# Side-chain changes in a minibinder against a bacterial catechol 2,3-dioxygenase-like enzyme

The target is a bacterial enzyme of the catechol 2,3-dioxygenase-like lactoylglutathione lyase family: MRLYRVIVPVPHIDQAAVYYESLLGLPGKRVSSGRHYLDCEGTILALFSPREDTDPFDPRSNQGHLYLAVDDLAAVHERALGLGHEVDETIETRPWGERSFYLEDPFGNPLCMVDQNTLFTG

The starting binder has 91 residues: GKEARQAEQKALLEEAREAMKKFLAEVKEKFGTASATELKRFIIRAQYQFELFMVLRLKDEEAKKQKSEGMSILSDLINKLEARLAEVEAQ

Predicted starting complex, target first:
């Protein structure tokens, strides 16, 4: 079994794609009118706008954080600041050894960007 | 329907225009004193805002004009910011 695809609900697919491609430095693929996929080394970060696809309702943002392991945490942090995130969202070393920073995307989805060399897997 | 989607696109246009006005005011205030790091962040913000205009799908002619004006303003700003960054990094 593998975690294959994680849904990120968004109200506007074009704006969401611009945000996530800019933040992650990663091109995505428009797979339907309301779905945009970013391939995160085999797991799909699936941006989903139900109203722009087949569903007649506004999406609710995720309640739990998505944790993304990145090669260059400082570079992702600088892109986040350039995208308008607050300066006080700093890179910290957590008590469990993980280097990370937290942010919320413009659509209310909570995220944590993690230095891949410091992962805490138990 | 199509009318609701056009209303949403126009609302997104107004949101983008308002964000651009606030950003232009910030850049104007800080342009002469901004560090290389701050200038790089301004360039990222300008590029991001430019793309948010670019992806708008507007049918109304006045809205299309406002989209084009926003993109032109941000394109010119990116050029000015890049020139300023080059000056600061040469020091």
């Amino acid at each position: 079994m593998r975690l294959y695809r994680v849904i990120v609900p968004v109200p506007h697919i074009d704006q969401a794609a611009v945000y996530y491609e800019s933040l992650l430095g990663l091109p995505g693929k428009r797979v339907s009118s309301g779905r945009h996929y970013l391939d995160c080394e085999g797991t799909i970060l699936a941006l989903f706008s139900p109203r722009e696809d087949t569903d007649p309702f506004d999406p609710r943002s995720n309640q739990g954080h998505l944790y993304l392991a990145v090669d260059d945490l400082a570079a992702v942090h600088e892109r986040a600041l350039g995208l308008g995130h607050e300066v006080d969202e700093t890179i910290e070393t957590r008590p469990w050894g993980e280097r990370s920073f937290y942010l919320e995307d413009p659509f209310g989805n909570p995220l944590c960007m993690v230095d891949q060399n410091t992962l805490f897997t138990g | 329907g199509k009318e609701a989607r056009q209303a949403e696109q126009k609302a997104l246009l107004e949101e983008a225009r308002e964000a651009m006005k606030k950003f232009l005011a910030e850049v104007k205030e800080k342009f002469g004193t901004a560090s290389a790091t701050e200038l790089k962040r301004f360039i990222i913000r300008a590029q991001y805002q430019f793309e948010l205009f670019m992806v708008l799908r507007l049918k109304d002619e006045e809205a299309k004009k406002q989209k084009s004006e926003g993109m032109s303003i941000l394109s010119d700003l990116i050029n000015k910011l890049e020139a300023r960054l080059a000056e600061v990094e040469a020091q």

The site is mostly helical, and the binder covers it mainly with helix 2. Binder Y48, E51, L52 and V55 gather around target V18, while binder R41, I44 and R45 meet the target stretch from E78 to G82. Binder helix 1 reaches target H12 and R51, and the binder's loop residue R57 pairs with target D14.

All structures and binding effects here are computed, so experiments might show something different. Each design makes one change to the template, meaning the best binder so far.

## 1. Y48M

Binder Y48, on helix 2, rests against target V18, Y19 and L83. Carrying Y48M, the binder is predicted to bind more weakly than the template. The variant has no reliable bound position, so its contacts are unknown. Methionine is hydrophobic, but a thin, flexible chain probably covers this patch less well than a ring.

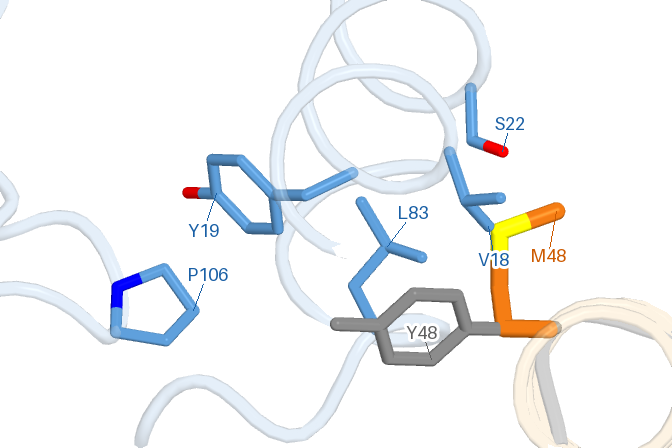
Y48M laid onto the template's pose, with the old side chain in gray, the new one in orange and target V18, Y19 and L83 in blue. Each close-up shows one of several predicted models, with close polar atoms joined by dashes; the text counts only contacts that most of the models share.

## 2. L12M

Binder L12, on helix 1, lies against H12 in a target loop. Predicted affinity following L12M decreases relative to the template. The binder's placement becomes uncertain. Since both side chains are nonpolar and similar in size, leucine's branched shape may be what suits this spot.

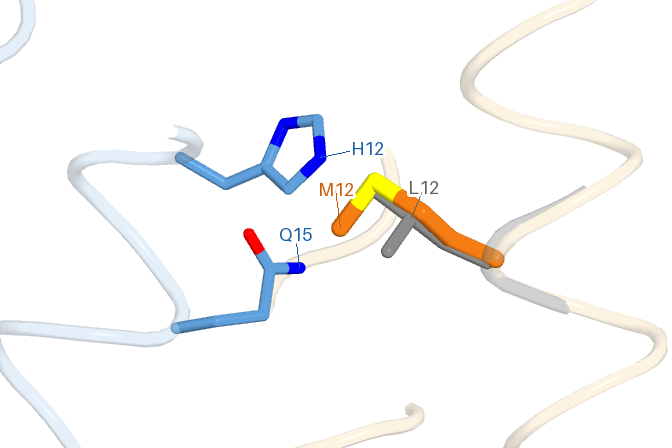
L12M laid onto the template's pose, beside target H12 and Q15.

## 3. L12N

This change puts a polar amide in place of the same leucine next to target H12. I'd call L12N a loser for predicted binding. No dependable complex emerges. Asparagine is branched but shorter and more inclined toward water, so the two changes together suggest that both shape and nonpolar surface matter here.

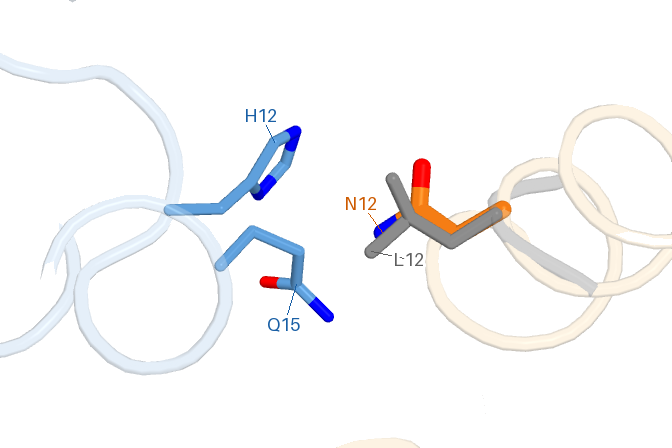
L12N overlaid on the template's pose, with target H12 and Q15.

## 4. R41N

Binder R41, on helix 2, forms a salt bridge with target E78 and leans on target L81. With R41N, the binder is expected to be weaker than the template. Its new contacts cannot be assigned with confidence. Asparagine has neither arginine's charge nor its reach, and presumably gives up the salt bridge.

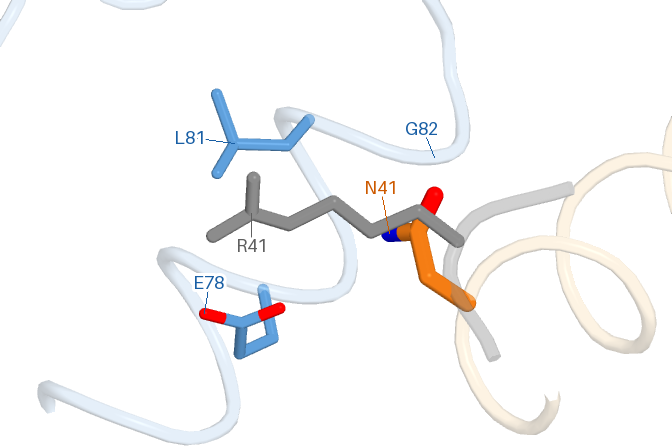
R41N with target E78, L81 and G82.

## 5. V55S

Binder V55, late in helix 2, contacts target D14 and V18. Following V55S, computed affinity falls below that of the template, which is still the starting binder. The bound arrangement is unresolved. A small, polar serine probably leaves bare some of the surface that valine's methyl groups cover.

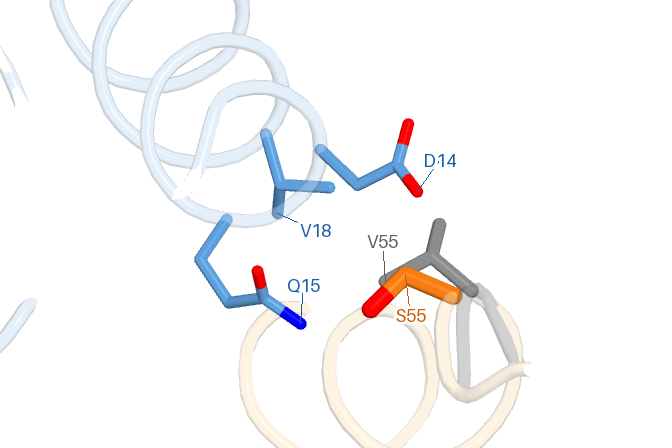
V55S laid onto the template's pose, near target D14, Q15 and V18.

## 6. R5F

Binder R5, on helix 1, only grazes target R51. I'd call R5F a big winner for predicted binding, and this design becomes the template.

F5 makes just marginal contact with target E52. Elsewhere, binder R45 gains a hydrogen bond to the backbone of target G82 and loses its packing against that residue. These small shifts do not explain so large a gain. Removing a positive charge near target R51 may contribute.

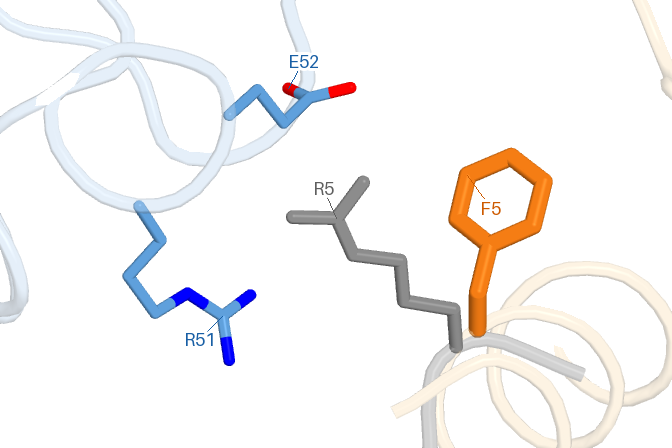
R5F with target R51 and E52.

## 7. K2E

Binder K2, at the beginning of helix 1, has no persistent contact with the target. Carrying K2E, the binder is predicted to be stronger than the template, so the change is kept alongside R5F. E2 has no lasting partner either, and the contacts offer no explanation. One possibility is helix stabilization, since negative charge is generally favorable near a helix's N-terminus.

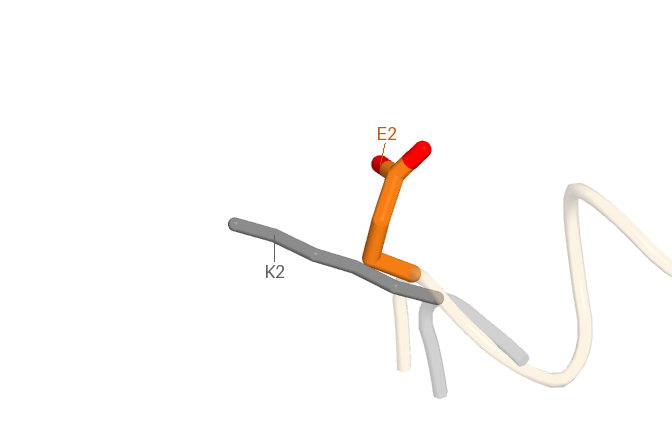
K2E, with no target residue close enough to be drawn.

## 8. Y48Q

Glutamine replaces the binder tyrosine that spans target V18, Y19 and L83. Modelled affinity after Y48Q drops steeply from that of the R5F/K2E template. The binder cannot be placed reliably. A flexible chain ending in a polar amide is probably a poor match for this hydrophobic patch.

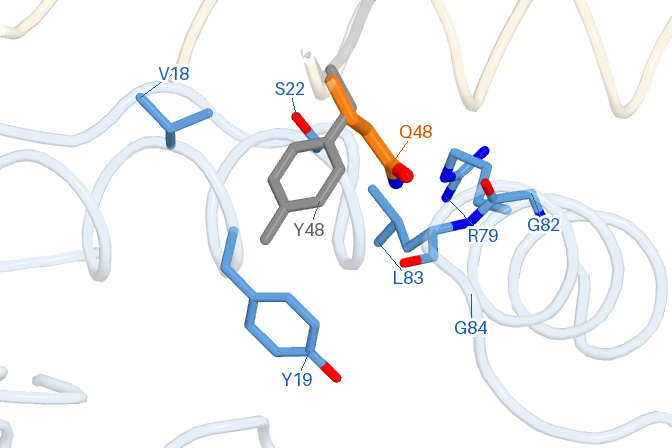
Y48Q overlaid on the template's pose, among target residues including V18, Y19, R79 and L83.

## 9. Y48A

Here the binder's ring over target V18, Y19 and L83 is cut back to a methyl group. I'd call Y48A a heavy loser for computed binding. There is no trustworthy pose to inspect. Alanine suits helices well, so lost packing is a likelier cause than a weakened helix 2.

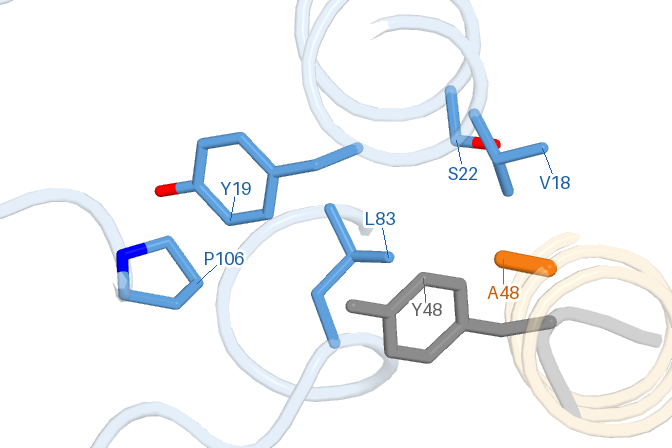
Y48A with target V18, Y19, S22, L83 and P106.

## 10. E51K

Binder E51, on helix 2, sits against target V18. With the charge reversed by E51K, the binder is expected to bind more strongly than the template, which now becomes R5F/K2E/E51K.

K51 touches the same valine, so the contacts alone do not account for the gain. Lysine's longer hydrocarbon stem may suit that nonpolar neighbor better, or its charge may fit the surroundings, though no new salt bridge appears.

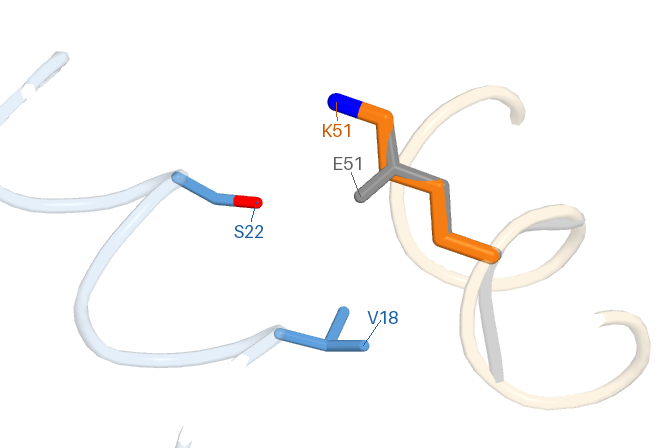
E51K with target V18 and S22.

## 11. L52Y

Binder L52, on helix 2, fits against both Q15 and V18 of the target. Predicted affinity following L52Y, with the template as reference, decreases sharply. Y52 keeps the contact with Q15 but loses V18. The long, flat ring probably cannot settle against both residues as a compact leucine does.

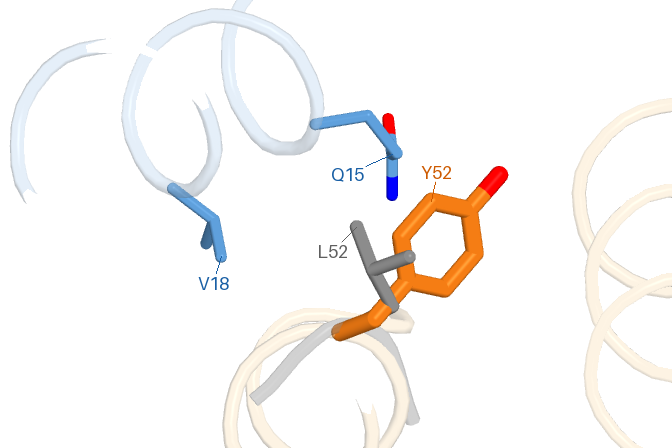
L52Y with target Q15 and V18.

## 12. R41F

An aromatic ring replaces the binder arginine that pairs with target E78 and lies along target L81. I'd call R41F a loser for predicted binding, by a wide margin. The docking is too uncertain to give contacts. Phenylalanine could in principle cover L81 but cannot form a salt bridge, which suggests that nonpolar bulk is not enough here.

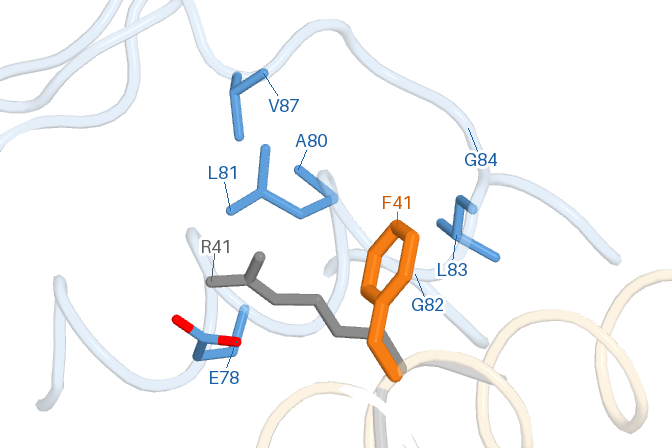
R41F laid onto the template's pose, near target residues including E78, L81 and G82.

## 13. L52F

The binder leucine touching target Q15 and V18 now becomes a ring with no hydroxyl. Carrying L52F, the binder is modelled as weaker than the template. Like tyrosine, F52 retains Q15 and loses V18. That shared loss points to the ring's shape, and tyrosine's hydroxyl may add to the cost.

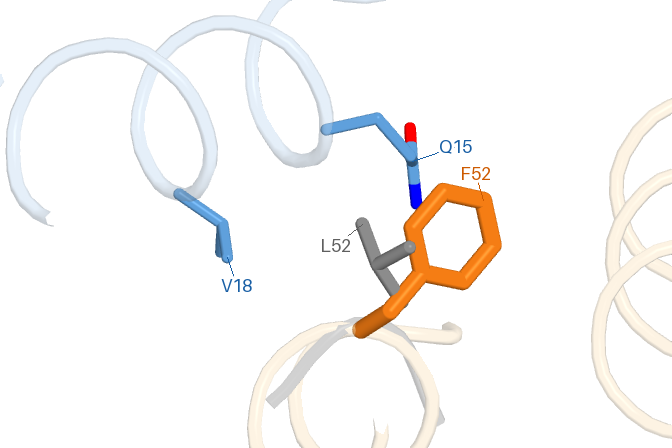
L52F with target Q15 and V18.

## 14. F5Y

Binder F5 lightly brushes target E52. Following F5Y, predicted affinity stays about level with the template, which keeps F5. Y5 makes the same glancing contact. The added hydroxyl probably finds neither a useful partner nor an obstacle at this edge of the interface.

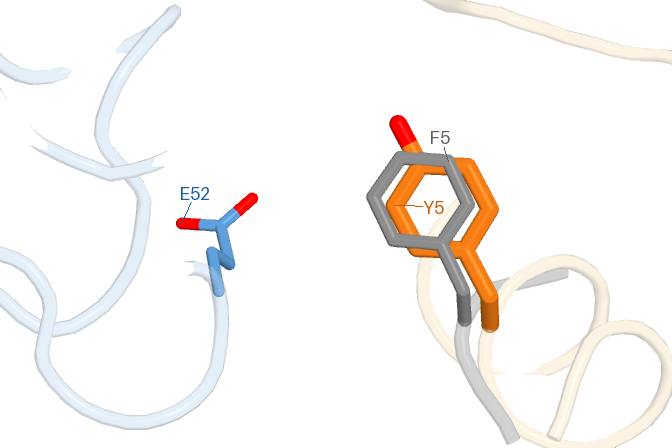
F5Y with target E52.

## 15. Y48S

Serine keeps a hydroxyl at binder position 48 but removes the ring that meets target V18, Y19 and L83. I'd call Y48S a major loser for modelled binding. No bound position can be trusted. As with the other replacements here, the likely cause is the loss of a broad aromatic surface.

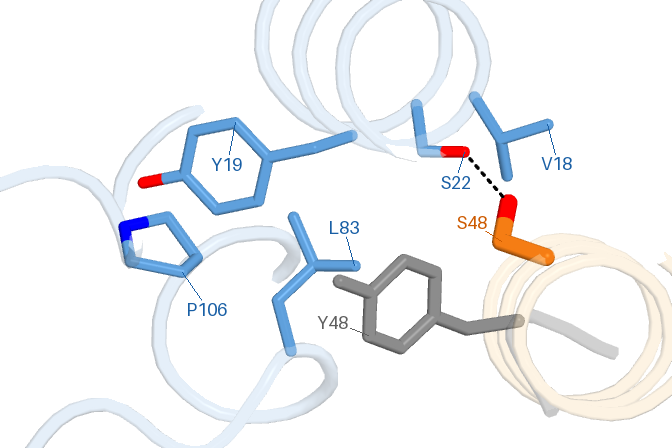
Y48S with target V18, Y19, S22, L83 and P106.

## 16. R41E

This change reverses the charge of the binder arginine that engages target E78 and L81. Carrying R41E, the binder is predicted to be far weaker than the template. The geometry of the complex is in doubt. Glutamate would face a like charge at E78, and all three replacements at this position are consistent with a need for the salt bridge.

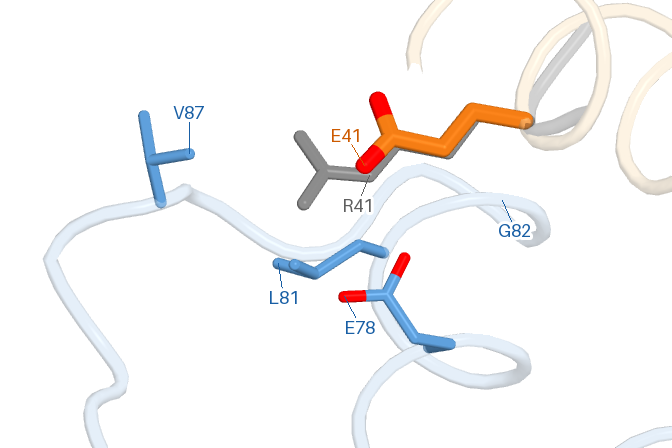
R41E overlaid on the template's pose, with target E78, L81, G82 and V87.

## The resulting binder and what the target wants

The best design overall is R5F/K2E/E51K, predicted to bind far better than the starting binder: GEEAFQAEQKALLEEAREAMKKFLAEVKEKFGTASATELKRFIIRAQYQFKLFMVLRLKDEEAKKQKSEGMSILSDLINKLEARLAEVEAQ

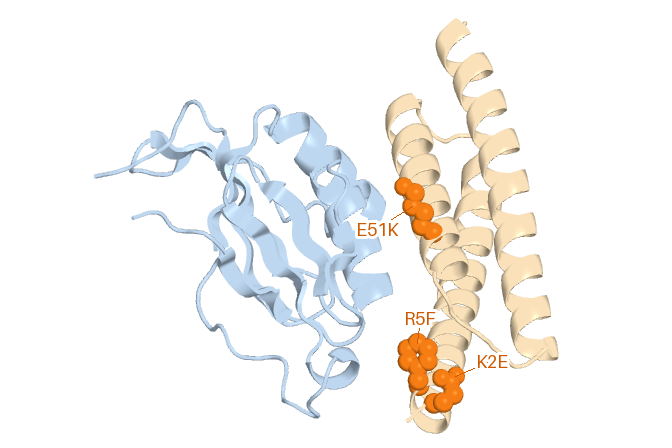
The whole final complex, with the target in pale blue, the binder in pale orange and the side chains changed by R5F/K2E/E51K as orange spheres.

The predictions favor a helix that covers the target's hydrophobic patch with well-fitted side chains: tyrosine at binder position 48 over target V18, Y19 and L83, leucine at 52 against target Q15 and V18, and valine at 55 against target D14 and V18. Lysine is preferred to glutamate at binder position 51. Beyond that patch, they favor arginine at binder position 41, to pair with target E78, and leucine at 12, beside target H12 and Q15.

The final model also has salt bridges from binder E8 to target R51 and from binder R57 to target D14, although R57 lies close to the like-charged target R30. Binder I44 contacts target R79 and G82, and binder R45 hydrogen-bonds to the backbone of G82. None of these four binder positions is varied, so their preferences remain open.

At the periphery, the predictions favor phenylalanine or tyrosine at binder position 5 and glutamate at 2, for reasons the contacts leave unclear. The binder changes they argue against are removing the ring at 48, adding one at 52, losing the positive charge at 41, putting serine at 55, and trading leucine at 12 for methionine or asparagine.